The starting design is a 77-residue minibinder with two main helices and many arginines. It has no confidently predicted position on its target, a bacterial DUF1090 domain-containing protein. All structures and outcomes here are computed, and none has been tested in the lab.

Target: MLKASGVVLSILSFYSFASLNCSGFSGCERKYCEIEQQIENAQLANNQKKIEGLKVALAEAKSNCSDTKLKQDLADEIKETKDKIAEYNLDLQEAKGSGKDNKVRKYQNKIQEEERKLESLLQELSELG

Starting design: DPPPSAEAVLEVILRALPKHLEAVARIRQQARRVRRRARRTGDDPYARERLAQLRRRFRKKTRQFLEQVPSLLALLQ

A model of the two together, with the target as the first chain:
Amino acid sequence: MLKASGVVLSILSFYSFASLNCSGFSGCERKYCEIEQQIENAQLANNQKKIEGLKVALAEAKSNCSDTKLKQDLADEIKETKDKIAEYNLDLQEAKGSGKDNKVRKYQNKIQEEERKLESLLQELSELG
Amino acid sequence: DPPPSAEAVLEVILRALPKHLEAVARIRQQARRVRRRARRTGDDPYARERLAQLRRRFRKKTRQFLEQVPSLLALLQ
Repeated sequence: MLKASGVVLSILSFYSFASLNCSGFSGCERKYCEIEQQIENAQLANNQKKIEGLKVALAEAKSNCSDTKLKQDLADEIKETKDKIAEYNLDLQEAKGSGKDNKVRKYQNKIQEEERKLESLLQELSELG
Repeated sequence: DPPPSAEAVLEVILRALPKHLEAVARIRQQARRVRRRARRTGDDPYARERLAQLRRRFRKKTRQFLEQVPSLLALLQ
């Protein structure tokens, strides 16, 4: 049976090829793996321009990634995400005080989205040790 | 694996600028909201701290963008 570690088929109808390959990597190696998965998805979609752009992104990542730089970038991104959550919470409080139910729902959704991103970033940082 | 073509590298550089401008636009929008809220509430010291945070974020995003362009150009060498 072919080990499809580097092959990722996107599109829901092709999800029989489970993409667990990158879960075994951390740090820079996981970053390369994730870009390689996006390349495979673009190949399946026959999107040649996206394939070429992702190959540029992979080359840039390989020339610039180190675990020290990755930790610093993660710490910065975590702080930025926390700042966004704090700003959305202030917007949410204002919308609640004004009785604007549509804006309340909008900011609740934005906060939830940023909180999921924050959780993912914190997990990634913990995996760098 | 052949090196990326100059056209592909330039396309990525050109797409990086609109992404950076979108990030700047979001920062500008938040700054406008902070100033508008401060005018309603009179809370100038709070607004000043929030605007300083947004200025720091703008400088960081700009530095990240400016570091990206030389990195991408180096792929052509």

Substitutions are always in the binder, and each candidate is compared with the baseline, the best design up to that point.

What does R50L do? R50, in the second helix, has no assignable target partner. The calculation disfavors leucine here. The binder still lacks a reliable placement, so contacts cannot say why.

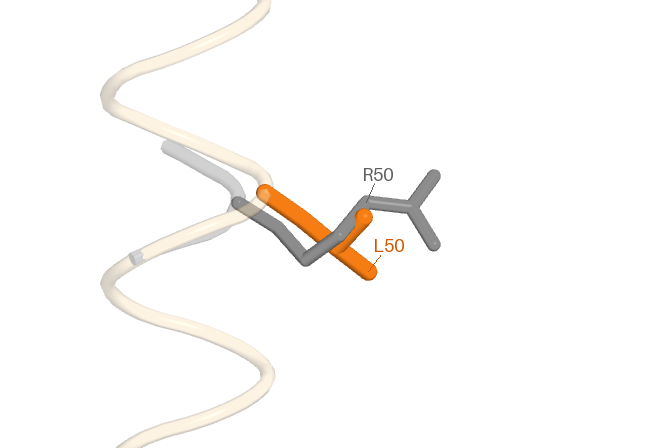
R50L with the two binders superposed, showing old side chains in gray and new in orange, with no target residue (otherwise blue) near enough to draw. The close-ups each come from a single predicted structure, whose polar contacts are dashed; the text follows the consensus of the predictions, so the two can differ.

And R50H? This replaces the same arginine with a shorter, mostly neutral ring. The candidate ranks lower, and its position remains uncertain.

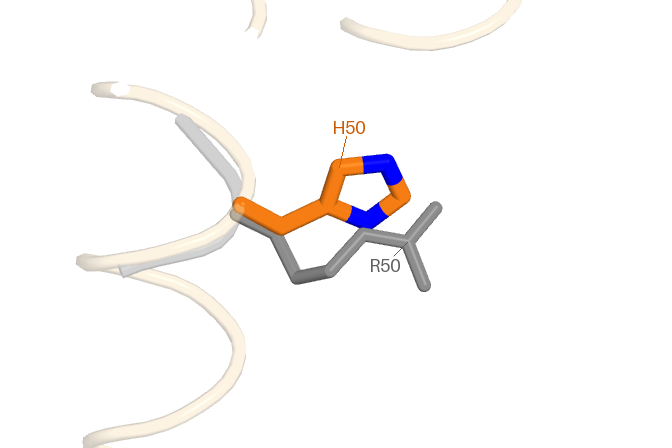
R50H in superposition, with no target residue in range.

How does L54E/K61E fare? Neither second-helix residue has a defined contact. With two new acids, the design is expected to be a weaker binder. No dependable arrangement emerges to explain it.

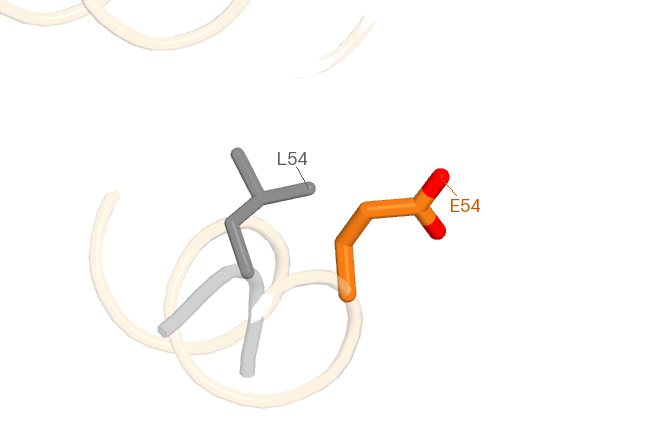
L54E in superposition, with no target residue nearby.

What about R40Y/L75R? R40 lies late in the first helix and L75 near the end of the second, both without established partners. The modelled interaction gets weaker, and the docking stays unresolved.

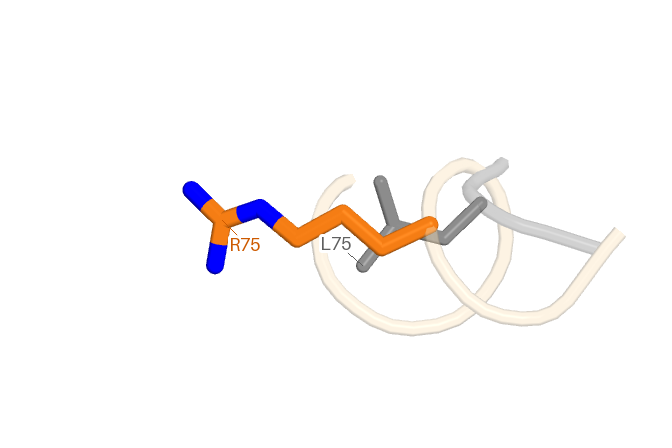
L75R in superposition, with no target residue close by.

What comes of R37M/R40L? Two first-helix arginines, neither with a known contact, become hydrophobic. This candidate is disfavored by the calculation. It too has no settled position, leaving the cause open.

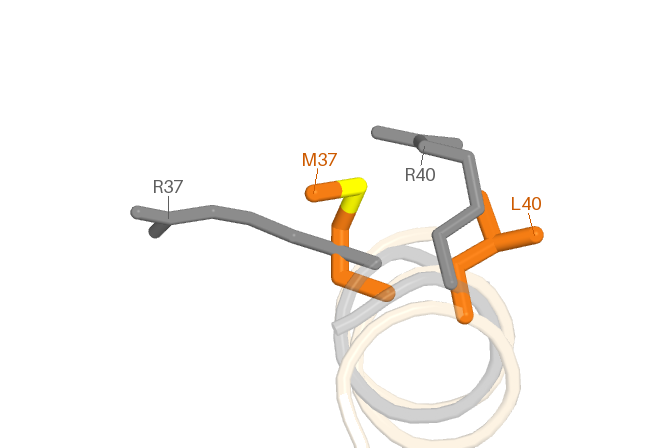
R37M/R40L in superposition, with no target residue in range.

What happens with R26D/Q64K? The old residues, one in each helix, have no identifiable partners. The candidate ranks far higher and becomes the baseline. The binder now has a defined placement, with D26 forming a salt bridge to target K84 and K64 another to target D73. D26 also lies near the like-charged target E80. Two complementary charge pairs plausibly fix the helices in place, though neither substitution is tested alone.

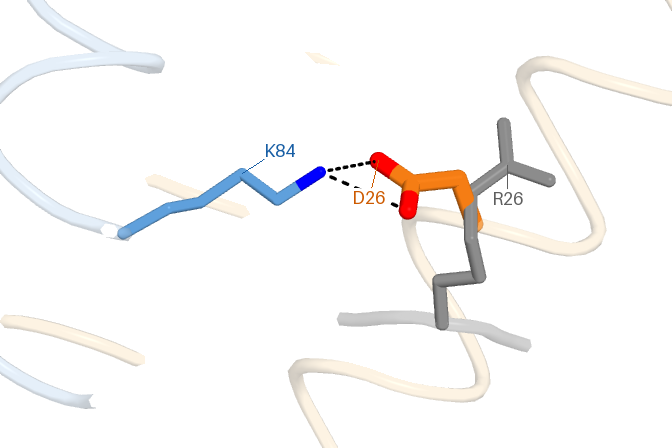
R26D beside target K84.

What is the effect of R57P? R57, in the second helix, bridges to target E77 and rests against E80. The calculation disfavors the substitution. Proline still touches E80 but gives up the bridge. The binder's R56 and K61 gain salt bridges, while its R50 loses one to target E80. Proline lacks a backbone hydrogen-bond donor, so it may strain the helix and shift its neighbors.

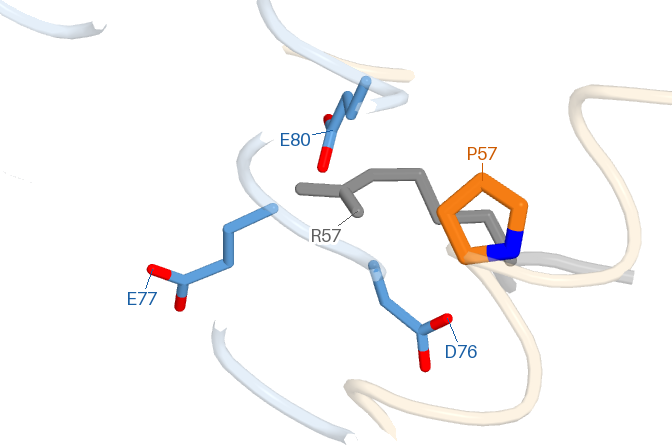
R57P with target D76, E77 and E80.

How does E11W/Q53K/K60F/Q68H compare? In the first helix, E11 lies against target K50 and G53. In the second, Q53 grazes target K79 and D83, K60 bridges to D76, and Q68 brushes E60. A weaker binder is expected. W11 packs against target K49 and K50, K53 bridges to D83, and H68 hydrogen-bonds to E60, but F60 merely leans on D76. Losing that charge pair may outweigh the additions, although four substitutions blur the cause.

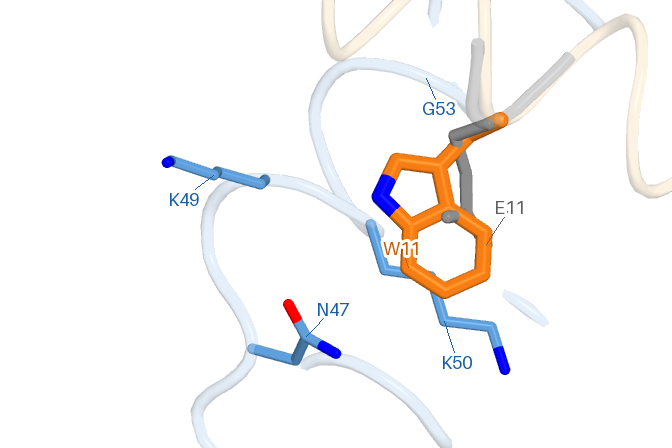
E11W with target N47, K49, K50 and G53.

What follows from R33F/Y46K/R50E/E67Y? R33 bridges to target D91 and packs against Y88, Y46 hydrogen-bonds to E87, and R50 bridges to E80, D83 and E87. E67 only skims target E60 and N64. The modelled interaction gets much weaker, and the binder can no longer be placed reliably. Removing two bridging arginines and putting a glutamate among three target acids is a likely cause.

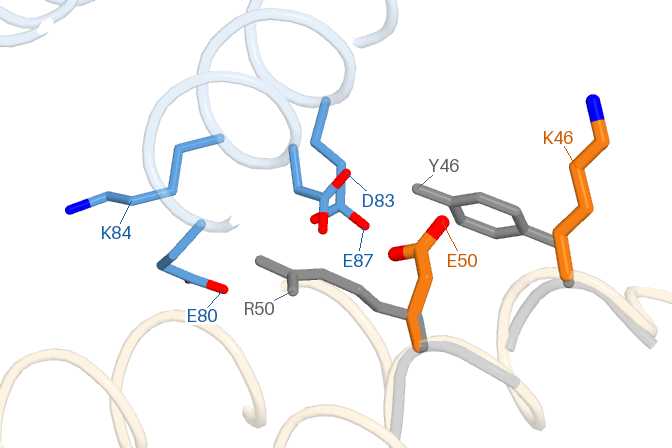
R50E and Y46K, superposed on the baseline complex, with target E80, D83, K84 and E87.

Where does P18G/R57Q/K60R/S71A land? P18 and S71 have no lasting target contact, while R57 bridges to target E77 and K60 to D76. The calculation favors this candidate, and all four substitutions carry forward. R60 pairs with both target D76 and E80, and Q57 rests on E80 without the E77 bridge. A71 grazes target N64, and G18 stays clear. Elsewhere, the binder's V9 meets target V56 and its E11 bridges to K49. Arginine's broad charged tip may suit the two acids, but its share of the gain is not isolated.

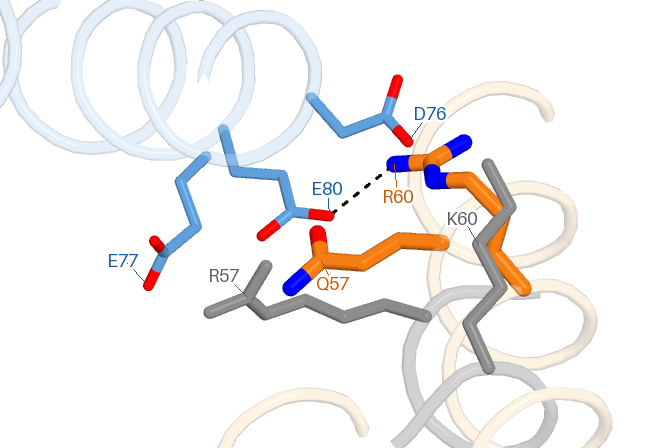
K60R and R57Q with target D76, E77 and E80.

What does R40A/K64E bring? R40 forms a salt bridge with target E94, and K64 with target D73, at opposite ends of the acidic stretch. The candidate is expected to be a much weaker binder. A40 makes no sustained contact, E64 sets its negative charge beside target D73, and the binder's R33 loses its hold on target Y107. Two lost bridges and an added repulsion probably combine.

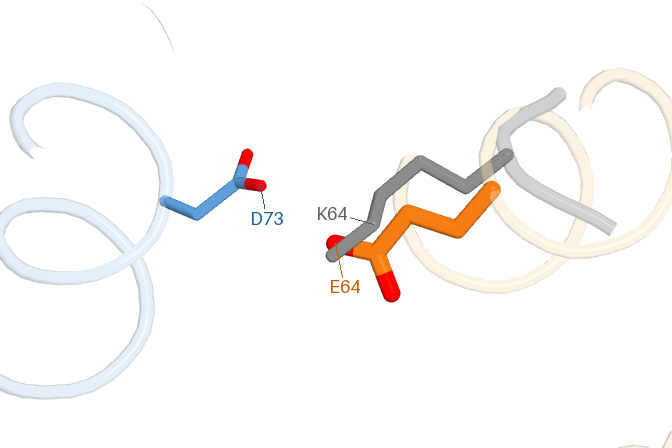
K64E beside target D73.

How about Q30T/R37N/R50Y/K61Y? Q30 packs against target K84. R37 bridges to target E87 and D91, hydrogen-bonds to the E87 backbone and touches L90. R50 bridges to target D83 and E87, and K61 to E80. This design ranks far lower and has no trustworthy placement. Three positive side chains become neutral at once, which likely strips away much of the attraction to the acidic surface.

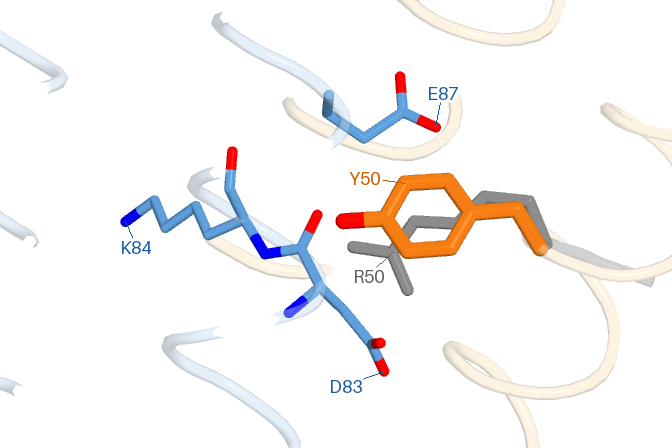
R50Y, superposed on the baseline complex, with target D83, K84 and E87.

What results from A8M/R60Y? A8, early in the first helix, sits against target E52, and R60 bridges to target D76 and E80. The modelled interaction weakens. M8 extends its reach to target K49 and G53, while the binder's V9 loses contact with V56. Y60 hydrogen-bonds to target D73 and packs against D76, but forms no salt bridge. As with phenylalanine earlier, a ring seems a poor replacement for charge here, though methionine may contribute.

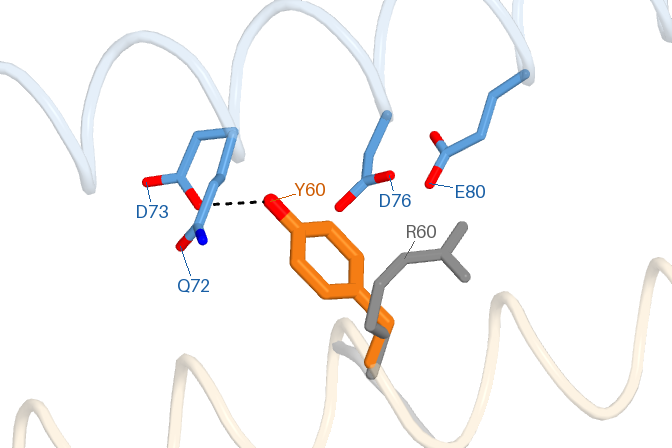
R60Y with target Q72, D73, D76 and E80.

What does E11D do on its own? E11 bridges to target K49. The ranking is essentially unchanged, and the baseline stays. The shorter aspartate only brushes K49, while the binder's L75 gains contact with target E60. The bridge may be worth little, or the new packing may offset its loss.

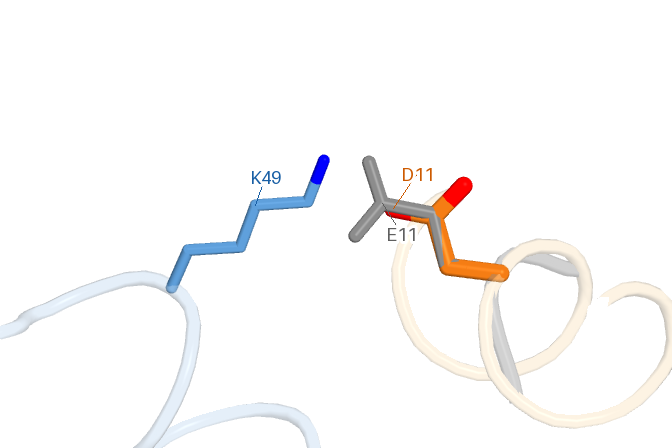
E11D beside target K49.

And P70A? P70, late in the second helix, has no persistent contact with the target. The design is expected to be a stronger binder and becomes the baseline. A70 stays off the target too, but its neighbor A71 now packs against target N64. Alanine restores a backbone hydrogen-bond donor, so a more regular helix may seat this end better.

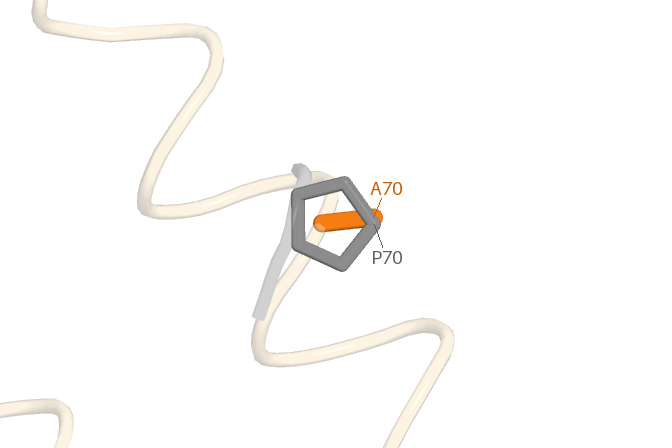
P70A, with no target residue near enough to show.

What difference does A16H make? A16, in the first helix, has no regular target partner. The modelled interaction holds about level, and the substitution is not kept. H16 hydrogen-bonds to target E60 and packs against it, while the binder's Q68 loses its contact there. One partner appears simply to replace another.

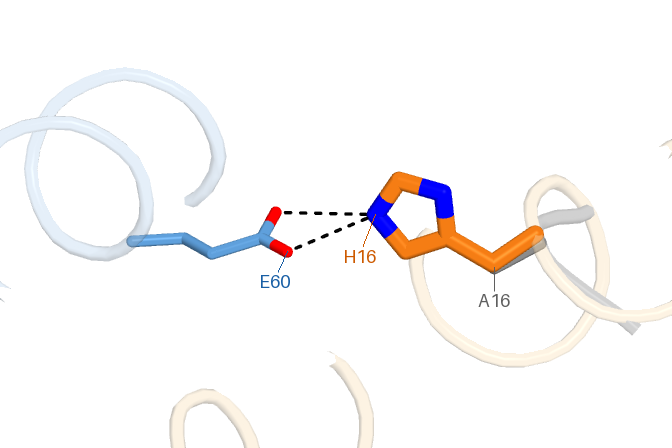
A16H beside target E60.

How does R33Y/R37W/T41I/Q57R turn out? R33 and R37 both bridge to target D91, with R37 also pairing with E87. T41 is clear of the target, and Q57 rests on target E80. The calculation strongly disfavors this candidate, whose position becomes uncertain. Aromatic rings could in principle pack against target Y88 and L90, but they probably cannot make up for the lost charge pairs. Arginine at 57 was present in an earlier, well-placed baseline, making it a less likely cause.

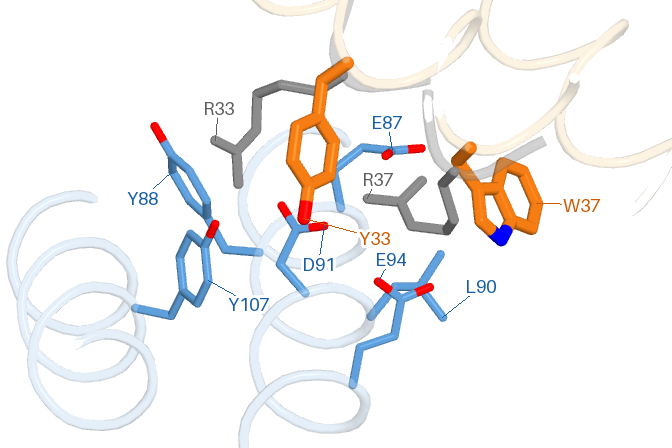
R33Y and R37W, superposed on the baseline complex, with target E87, Y88, L90, D91, E94 and Y107.

What does E11D do now that the baseline carries A70? E11 still bridges to target K49. The candidate ranks about the same and is not adopted. D11 again only grazes the lysine, this time with no gain elsewhere, suggesting that the bridge adds little.

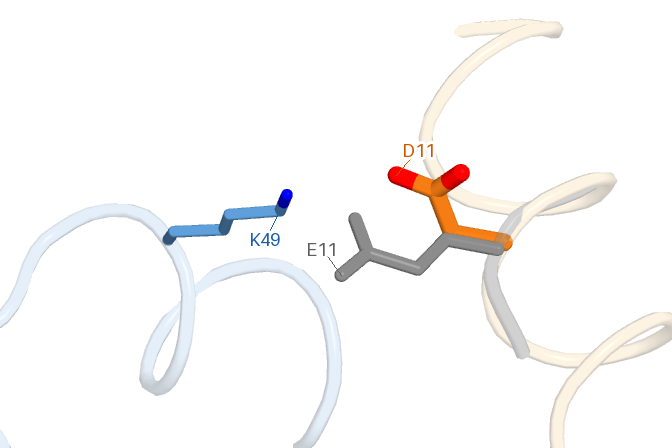
E11D next to target K49.

What about A16H/E67G? Neither A16 nor the second helix's E67 keeps up a target contact. The calculation has no clear preference, so the baseline stands. H16 again bonds to target E60 as the binder's Q68 lets go of it. G67 skims target N64, and the binder's R50 loses its packing against D83. These small exchanges seem to cancel.

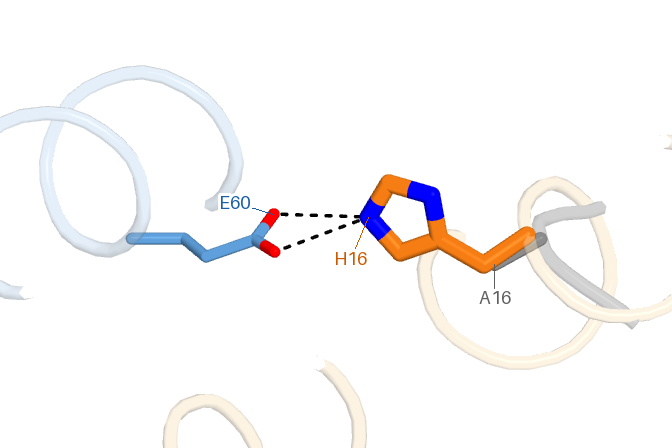
A16H next to target E60.

The best design overall carries P18G/R26D/R57Q/K60R/Q64K/P70A/S71A. It ranks far higher than the start and has a confidently predicted interface.

Final design: DPPPSAEAVLEVILRALGKHLEAVADIRQQARRVRRRARRTGDDPYARERLAQLRRQFRRKTRKFLEQVAALLALLQ

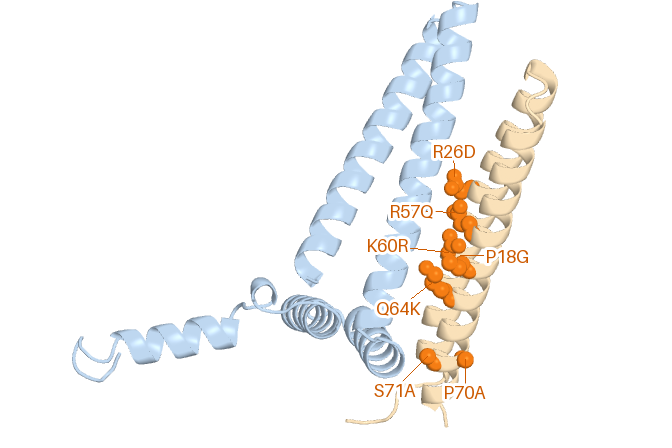
The whole final complex, with the target pale blue, the binder pale orange and side chains that differ from the start as orange spheres.

For this target, the predictions favor long, positive side chains along its acidic helical surface. From the binder's first helix, R33 pairs with target D91, R37 with E87 and D91, and R40 with E94. From the second, R50 pairs with target D83 and E87, R60 with D76 and E80, K61 with E80, and K64 with D73. Target K84 is met by an acid, the binder's D26, with Q30 alongside. The binder's Y46 adds a hydrogen bond to target E87 and packs against L90.

Mostly nonpolar residues complete the modelled interface: the binder's P4, V9 and V12 gather on target V56, while A71, L72 and L75 meet target N64, E60 and A59. Alanine is favored over proline at binder position 70, whereas the substitutions at 11 and 16 that were tested alone make little difference.

The predictions argue against proline at binder position 57, acids at 50 or 64, and neutral or aromatic replacements for the bridging arginines and lysines. Most of those charge changes come in groups, so the overall pattern is better supported than the weight of any single position.